The target was a bacterial protein containing a DUF1156 domain, and the sequence used may cover only one domain of it.

Target sequence: MSKKTFIETQFPIARLSAESYRERKAVSGQTLTGIGKWWGRKPLVLVRASILGMLIPASHDPKRDAEIFLKLMTMDDGGLWLRRKATLPDRELLAAAPAYRQEWKDTDDRESLRDLIWESLPPEERERLNEKRRFSLSRDSFEALSYSDKLKVCLRPEHIRGPDLEAWSEINAHLGTSAGSLEELVAELGRKRFGRLPQVGDSFCGGGVFLSKLQGSAARPTRAI

Its site centred on a helical stretch that mixes acidic and hydrophobic side chains, flanked by loops. The binder was a nanobody of 120 residues, numbered sequentially along the chain rather than by an antibody scheme.

Starting nanobody: QVQLQESGGGLVQPGGSLRLSCAASGSISGFNSMGWYRQTPGNQRELVATISSRGVTLYADSLKGRFTISRENAENTVYLQMNSLKPEDTAIYYCKYIVYYGGGYFPEYWGQGTQVTVSS

In silico complex, binder last:
Amino acid sequence: MSKKTFIETQFPIARLSAESYRERKAVSGQTLTGIGKWWGRKPLVLVRASILGMLIPASHDPKRDAEIFLKLMTMDDGGLWLRRKATLPDRELLAAAPAYRQEWKDTDDRESLRDLIWESLPPEERERLNEKRRFSLSRDSFEALSYSDKLKVCLRPEHIRGPDLEAWSEINAHLGTSAGSLEELVAELGRKRFGRLPQVGDSFCGGGVFLSKLQGSAARPTRAI
Amino acid sequence: QVQLQESGGGLVQPGGSLRLSCAASGSISGFNSMGWYRQTPGNQRELVATISSRGVTLYADSLKGRFTISRENAENTVYLQMNSLKPEDTAIYYCKYIVYYGGGYFPEYWGQGTQVTVSS
């Protein structure tokens, strides 16, 4: 087994730069305080990528390594499709929650109120309404877009829960793991490599300038391409 | 992996007031709501009030005017001020924390509950 890591051999700079630019515009000044805590915060795309890149071993199949890394980041075709901005028409939501029509008329923040009304629905109603969500493009038209143009109609990675079950099956088969979430994968790989949960700085001993720029008050987003 | 710590329940006389609080810790998201539900034996949990991270509120119709929800975002803490309490308000009050993911996926986290008892 190679002792090199994915980040030492490959790093998908173009996609990471595009995602990091969007994150920087939306969330500035966020800090990272530890691996166990950053999964519950809006971590920087580059910090997430660096941690995963340091924990994933480089295999004898570097093409598959890169494909698996992109799946983990939801930056492959399937991941971008999961991230598409599919919306429920307001008419459908309000038809399911007529008691809140007056609040809907009166609010100055329909985005927040939409989420609260959705939360109030029984799970069965939410599942039924999910089938009524619409996206502006067919899958073929979406997949034909450039990466940059796809991002215009996609959610940021932190706005979805992560790879779907099919992606996890492929990830686990390649890595020899049994994770169902990024947190579980990081813990499993960290234990295999360090005998404990990974800590910020573990893989950057003697050279981790990038990660140190993301910690504390000195953290900075990567410049856009 | 959100943990919720409720406090402020107890025994109070009719017409009295209580203030519930609930602090969230662990994997906190910026896209969330917090709120209160209540449950009596043999019944489903029912909405009392919810509040988004931007301060938008939603109340059960029957409770408007008596109950006020508020939150402190720096501490991820939600409060429920309950005034003019009635015996019918006797229930276990549960704190709820929700993360808003896209596509309508809203994972829910619940506290252990705090008992509110309104009796003379």

At the outset, the nanobody's CDR2 loop lay against target Asp109 to Ile117, while CDR3 reached target Trp118, Glu119 and His159. Every structure here was computed, and every binding outcome was inferred from those structures, not measured. All mutations were in the nanobody, each candidate being built on and compared with the best design so far, the parent sequence.

Our model estimated that Gly104 to Asp with Glu108 to Ser, both in CDR3, boosted binding. Position 104 traded a backbone hydrogen bond to target Trp118 for a hydrogen bond to target Asn130, while position 108 lost its salt bridge to target Arg126. The pose also shifted, so neither mutation could be credited alone. This candidate became the parent sequence.

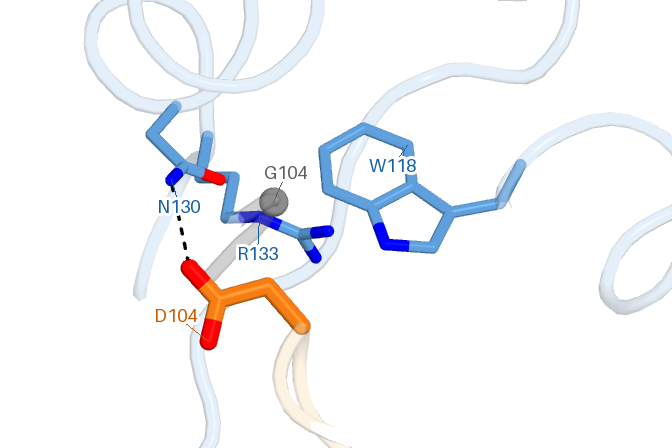
Gly104 to Asp near target Trp118, Asn130 and Arg133, with old side chains gray, new ones orange and target residues blue. These views use one predicted model apiece and draw its polar contacts as dashes; only those that persist from model to model count as bonds in the text.

The bottom line on Tyr100 to Gln with Asp104 to Gly was poorer predicted binding. Glutamine still lay against target Asp115, but glycine gave up target Asn130. As the nanobody moved, its Tyr105 also left target Ile160 and Arg161. The parent was kept.

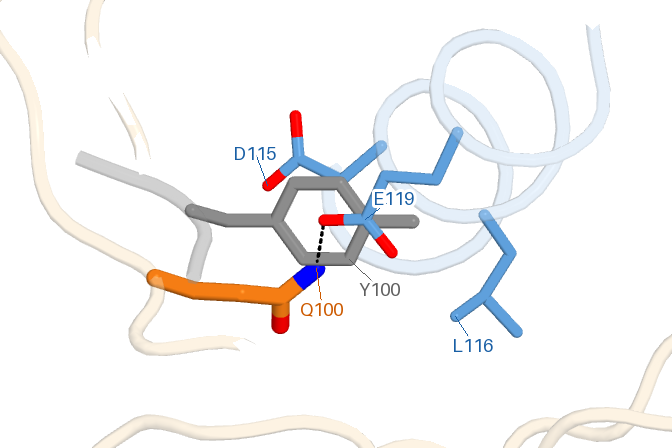
Tyr100 to Gln near target Asp115, Leu116 and Glu119.

The thing to know about Tyr100 to Glu with Phe106 to Ile was that it left the predicted interaction about the same. Glutamate left target Asp115, perhaps repelled by the like charge, and position 106 moved from target Trp118 to His159. New contacts from nanobody Phe31 to target Arg22 and Arg156 may have compensated. Neither mutation was retained.

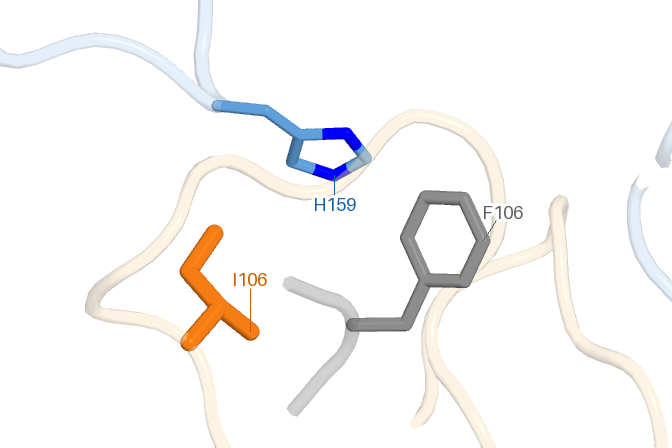
Phe106 to Ile beside target His159, with the old binder laid onto the new pose.

Our model estimated that Pro107 to Asp, in CDR3, strengthened binding. Neither residue held a steady target contact, so direct contacts did not explain the gain. Removing proline's rigid ring may have let the loop resettle, since neighbouring Phe106 now reached target Arg126. This became the new parent.

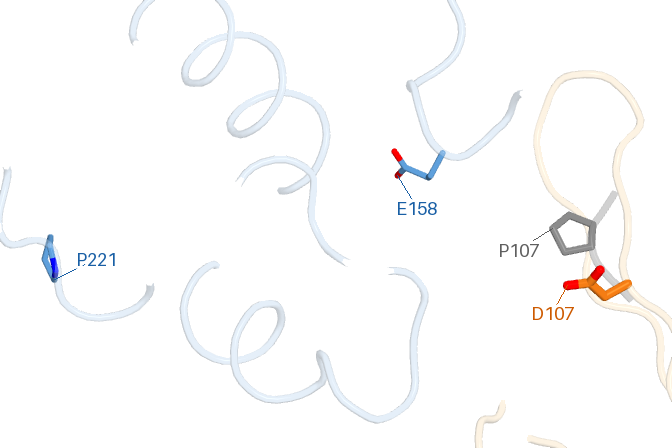
Pro107 to Asp near target Glu158 and Pro221.

For Gly103 to Tyr, the bottom line was essentially unaffected binding in the prediction. Glycine had only grazed the target, whereas tyrosine rested on target Lys85, Ala86 and Leu155 and made a backbone hydrogen bond to target Arg133. The extra contact brought no clear benefit, and the parent stood.

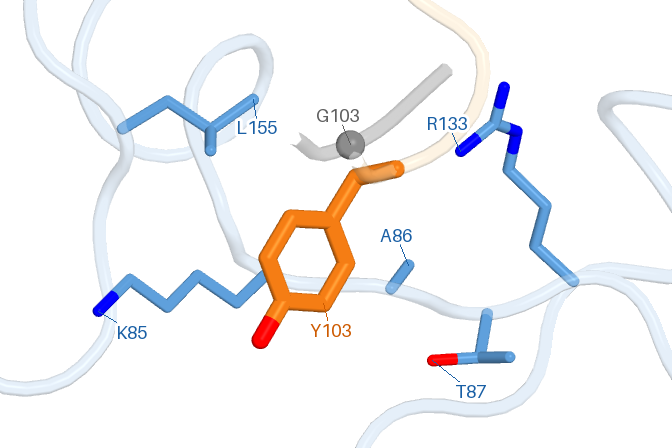
Gly103 to Tyr among target Lys85, Ala86, Thr87, Arg133 and Leu155.

The thing to know about Val56 to Trp with Phe106 to Ser was that it weakened the modelled interaction. In CDR2, the bulky tryptophan reached target Glu103 but left Asp109, and nanobody Ser52 and Arg54 lost bonds to target Ser112 and Glu111. Serine hydrogen-bonded to target Glu119 but lacked the ring that had covered target Trp118 and Arg126. Either change could have been costly, and both were dropped.

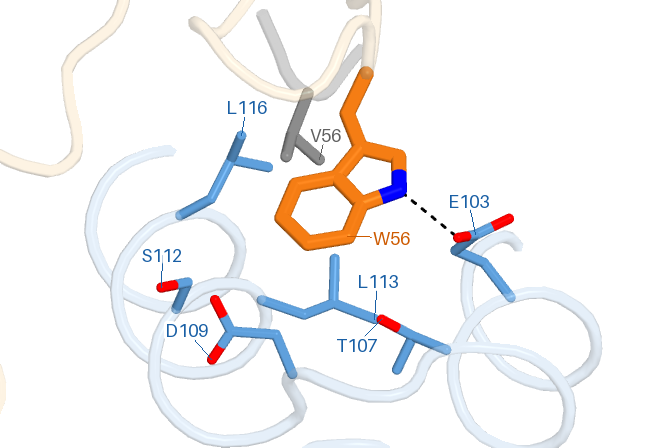
Val56 to Trp near target Glu103, Asp109, Ser112, Leu113 and Leu116.

Our model estimated that Ile98 to Thr, in CDR3, did not appreciably change binding. Threonine, branched like isoleucine, stayed against target Glu119 and added a hydrogen bond. Nanobody Tyr37 lost its own bond to that glutamate, suggesting an exchange of partners with little net gain. The parent kept Ile98.

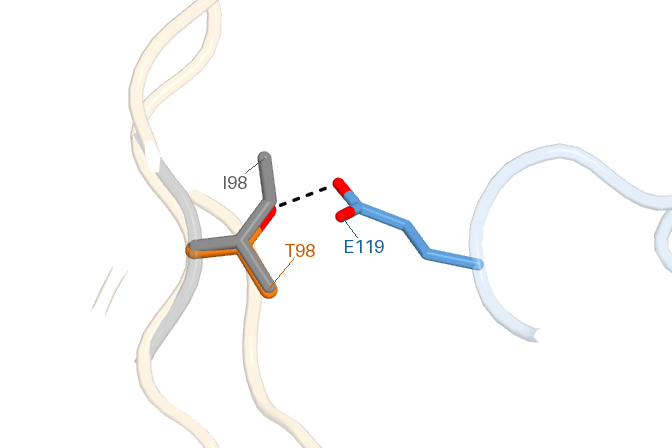
Ile98 to Thr beside target Glu119.

Ile51 to Leu with Phe106 to Lys came down to poorer predicted binding. Position 51, in CDR2, lost only a glancing contact with target Leu116. Lysine formed a salt bridge with target Glu119 but abandoned Trp118 and Arg126, and the pose shifted. The charge pair may have been a poor exchange for aromatic packing. The parent was unchanged.

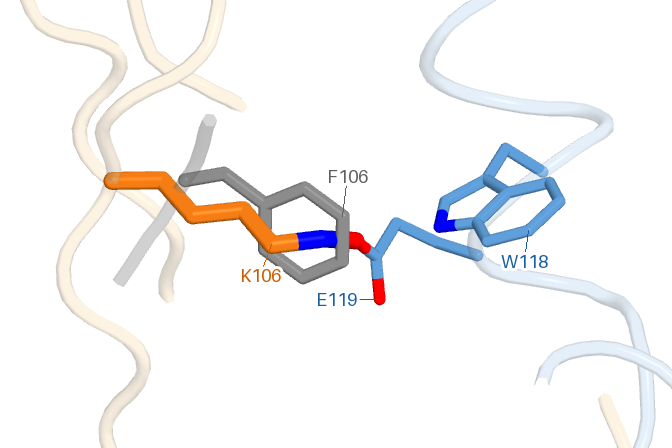
Phe106 to Lys near target Trp118 and Glu119.

The thing to know about Ser27 to Ala with Lys96 to Tyr was that it left predicted binding roughly alone. Alanine removed a CDR1 hydrogen bond to the backbone of target Gly40, and tyrosine replaced a salt bridge to target Glu119 with a hydrogen bond. Fresh contacts in a shifted pose, including nanobody Thr50 on target Leu116, may have offset this. Neither was carried forward.

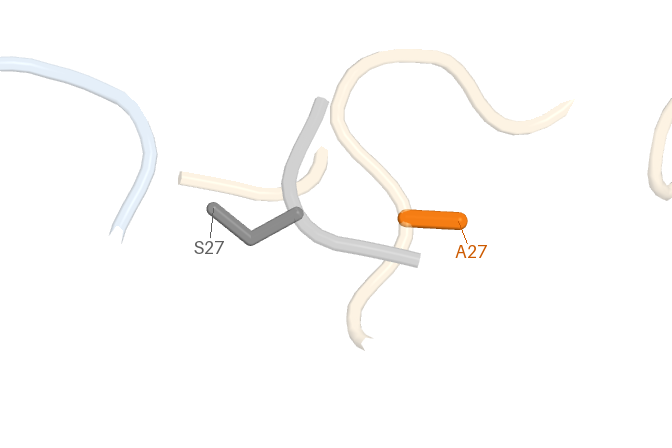
Ser27 to Ala, with no target residue close enough to draw.

Our model estimated that Gly103 to Tyr with Asp104 to Gly boosted binding. Tyrosine lay on target Lys85 and Thr87, with a backbone hydrogen bond to target Arg133. Glycine surrendered the salt bridges that Asp104 by now made to target Arg114 and Arg133, but kept the backbone bond to target Trp118. Since Tyr103 alone had been neutral in this same parent, glycine tipped the balance, perhaps by letting the loop bend to seat the ring. The pair entered the parent sequence.

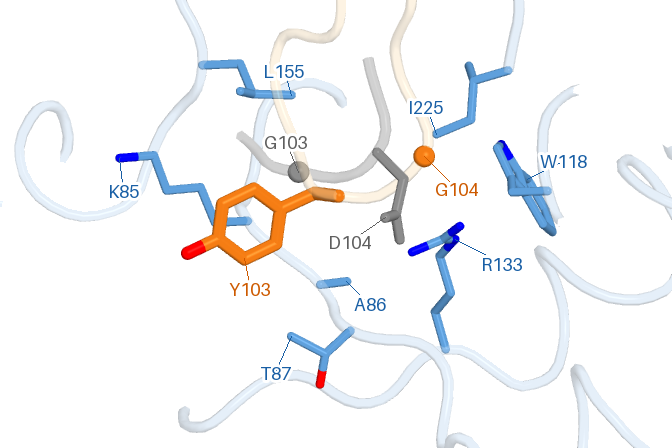
Gly103 to Tyr and Asp104 to Gly near target Lys85, Thr87, Trp118 and Arg133.

The bottom line on Gly102 to Ser with Tyr105 to Gln was weaker predicted binding. Position 102 gained a backbone hydrogen bond to target His159, but glutamine vacated the hydrophobic patch of target Leu155, Ile160 and Ile225 that tyrosine had covered. Neighbouring Tyr103 lost its hold too as the pose moved. The candidate was set aside.

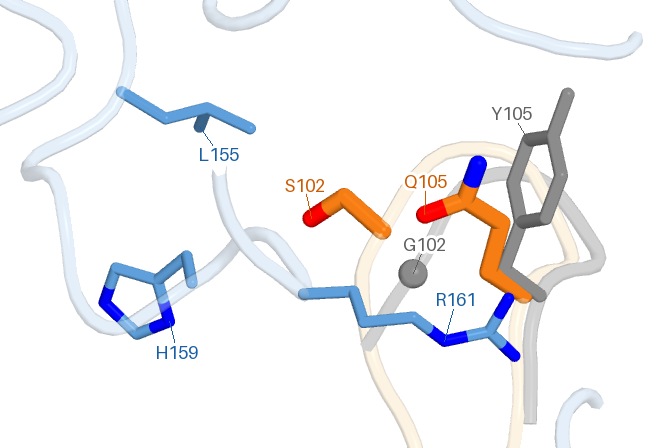
Tyr105 to Gln and Gly102 to Ser near target Leu155, His159 and Arg161.

The thing to know about Ile98 to Phe with Tyr109 to Asn was that it weakened the computed interaction. The larger phenylalanine touched target Leu116 as well as Glu119, while asparagine lost tyrosine's contact with target Pro221. The pose shifted and CDR2 loosened at target Ser112 and Leu116, possibly through crowding. The parent remained.

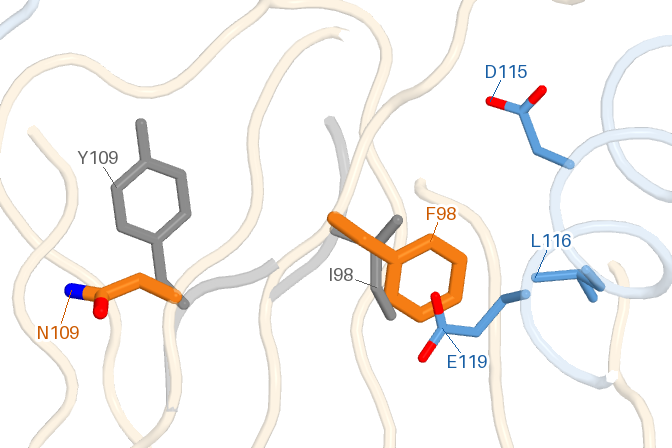
Ile98 to Phe and Tyr109 to Asn, with target Asp115, Leu116 and Glu119.

Our model estimated that Tyr103 to Lys diminished binding. Lysine hydrogen-bonded to the backbone of target Leu82, but the contacts with target Lys85, Thr87 and Arg133 disappeared. Its positive charge also sat near target Arg84, suggesting that this basic loop suited a neutral ring better. Tyr103 stayed.

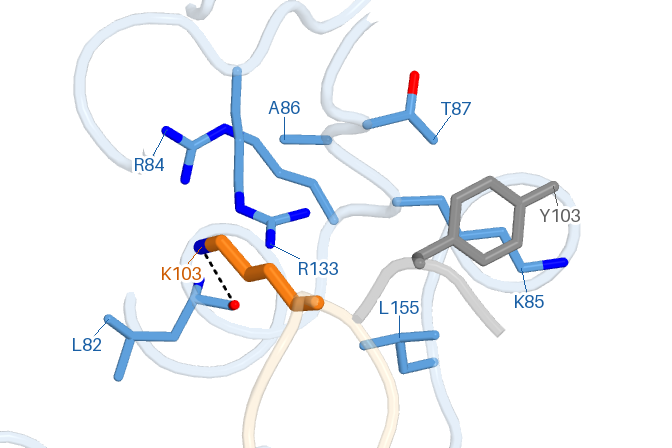
Tyr103 to Lys near target Leu82, Arg84, Lys85, Thr87 and Arg133.

For Leu58 to Ile with Tyr105 to Trp, the bottom line was far poorer predicted binding. Leu58, in CDR2, had nestled against the target's Tyr100, Leu116 and Ile117, and Tyr105 against its Leu155 patch. The candidate could not be placed with confidence, so no new contacts could be read. Altered branching or extra bulk may have spoiled either fit, and the parent was kept.

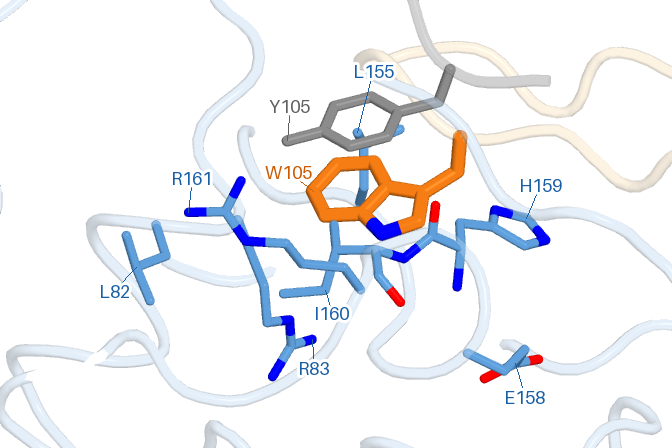
Tyr105 to Trp laid onto the earlier pose, near target Leu155, His159 and Ile160.

The thing to know about Tyr103 to Phe with Phe106 to Leu was that it weakened predicted binding. Without its hydroxyl, the ring at 103 lay in a different spot, among target Leu88, Leu93, Arg114 and Trp118. Leucine only brushed target Trp118 and Glu119, losing Arg126 and Ala224. Staying hydrophobic was apparently not enough, and neither mutation was kept.

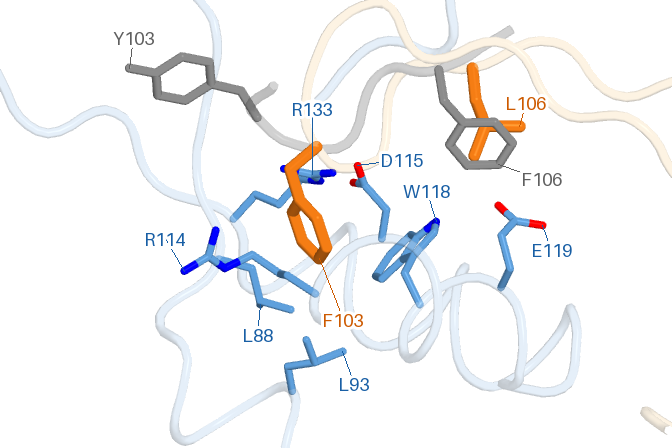
Tyr103 to Phe and Phe106 to Leu near target Leu88, Leu93, Trp118 and Glu119.

Our model estimated that Gly102 to Phe with Tyr105 to Val greatly diminished binding. Phenylalanine gained contacts with target Lys85, Thr87 and Leu155, but the short valine held no steady contact. Uncovering the patch under Tyr105 was a plausible cause, although losing glycine's flexibility could also have mattered. The parent stood.

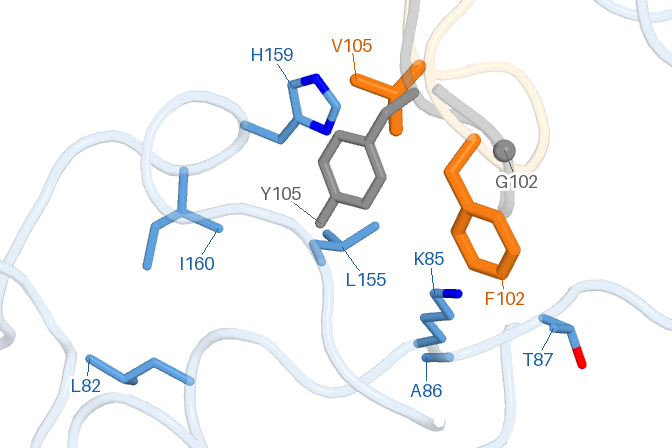
Tyr105 to Val and Gly102 to Phe near target Lys85, Thr87, Leu155 and Ile160.

The bottom line on Phe106 to Arg was poorer predicted binding. Arginine made a salt bridge to target Glu119 but brought like charge near target Arg126. It lost the packing on target Trp118 and Ala224 and the backbone bond to the latter. This single mutation suggested that the ring was worth more here than a charge pair, and Phe106 stayed.

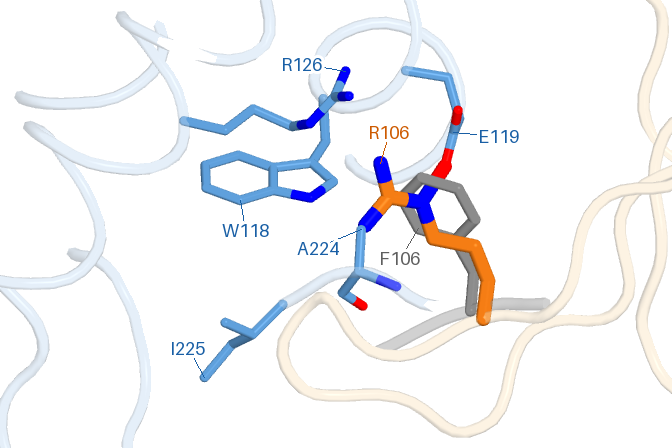
Phe106 to Arg among target Trp118, Glu119, Arg126, Ala224 and Ile225.

The best design overall carried Gly103 to Tyr, Pro107 to Asp and Glu108 to Ser, with position 104 back at glycine. Its predicted binding was far better than the start's, and its interface was modelled confidently.

Final nanobody: QVQLQESGGGLVQPGGSLRLSCAASGSISGFNSMGWYRQTPGNQRELVATISSRGVTLYADSLKGRFTISRENAENTVYLQMNSLKPEDTAIYYCKYIVYYGYGYFDSYWGQGTQVTVSS

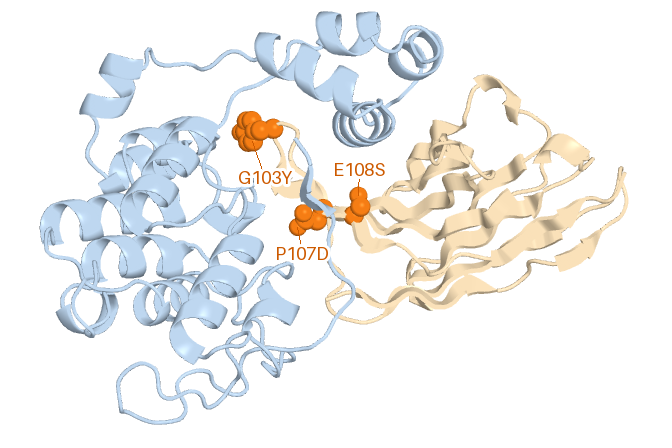
The final complex, with the target pale blue, the binder pale orange and side chains differing from the start as orange spheres.

For this target, the predictions favored a CDR2 that fitted the helical stretch, with binder Val56 and Leu58 on target Leu116 and binder Arg54 paired with target Asp109 and Glu111. Target Glu119 was met by binder Tyr37 and Lys96, and the position next to it, binder 98, tolerated isoleucine or threonine.

In CDR3, they favored three aromatic rings: Tyr103 on target Lys85 and Thr87, Tyr105 on target Leu155, Ile160 and Ile225, and Phe106 on target Trp118 and Arg126, with a flexible glycine at 104. Further along, binder Asp107 ended up paired with target Lys42, and the backbone of binder Ser108 bonded to target Thr222.

The clearest thing to avoid was positive charge at binder positions 103 and 106, both near target arginines. Replacing Tyr105 or enlarging positions 56, 98 or 102 also went with weaker predicted binding, though always alongside a second mutation.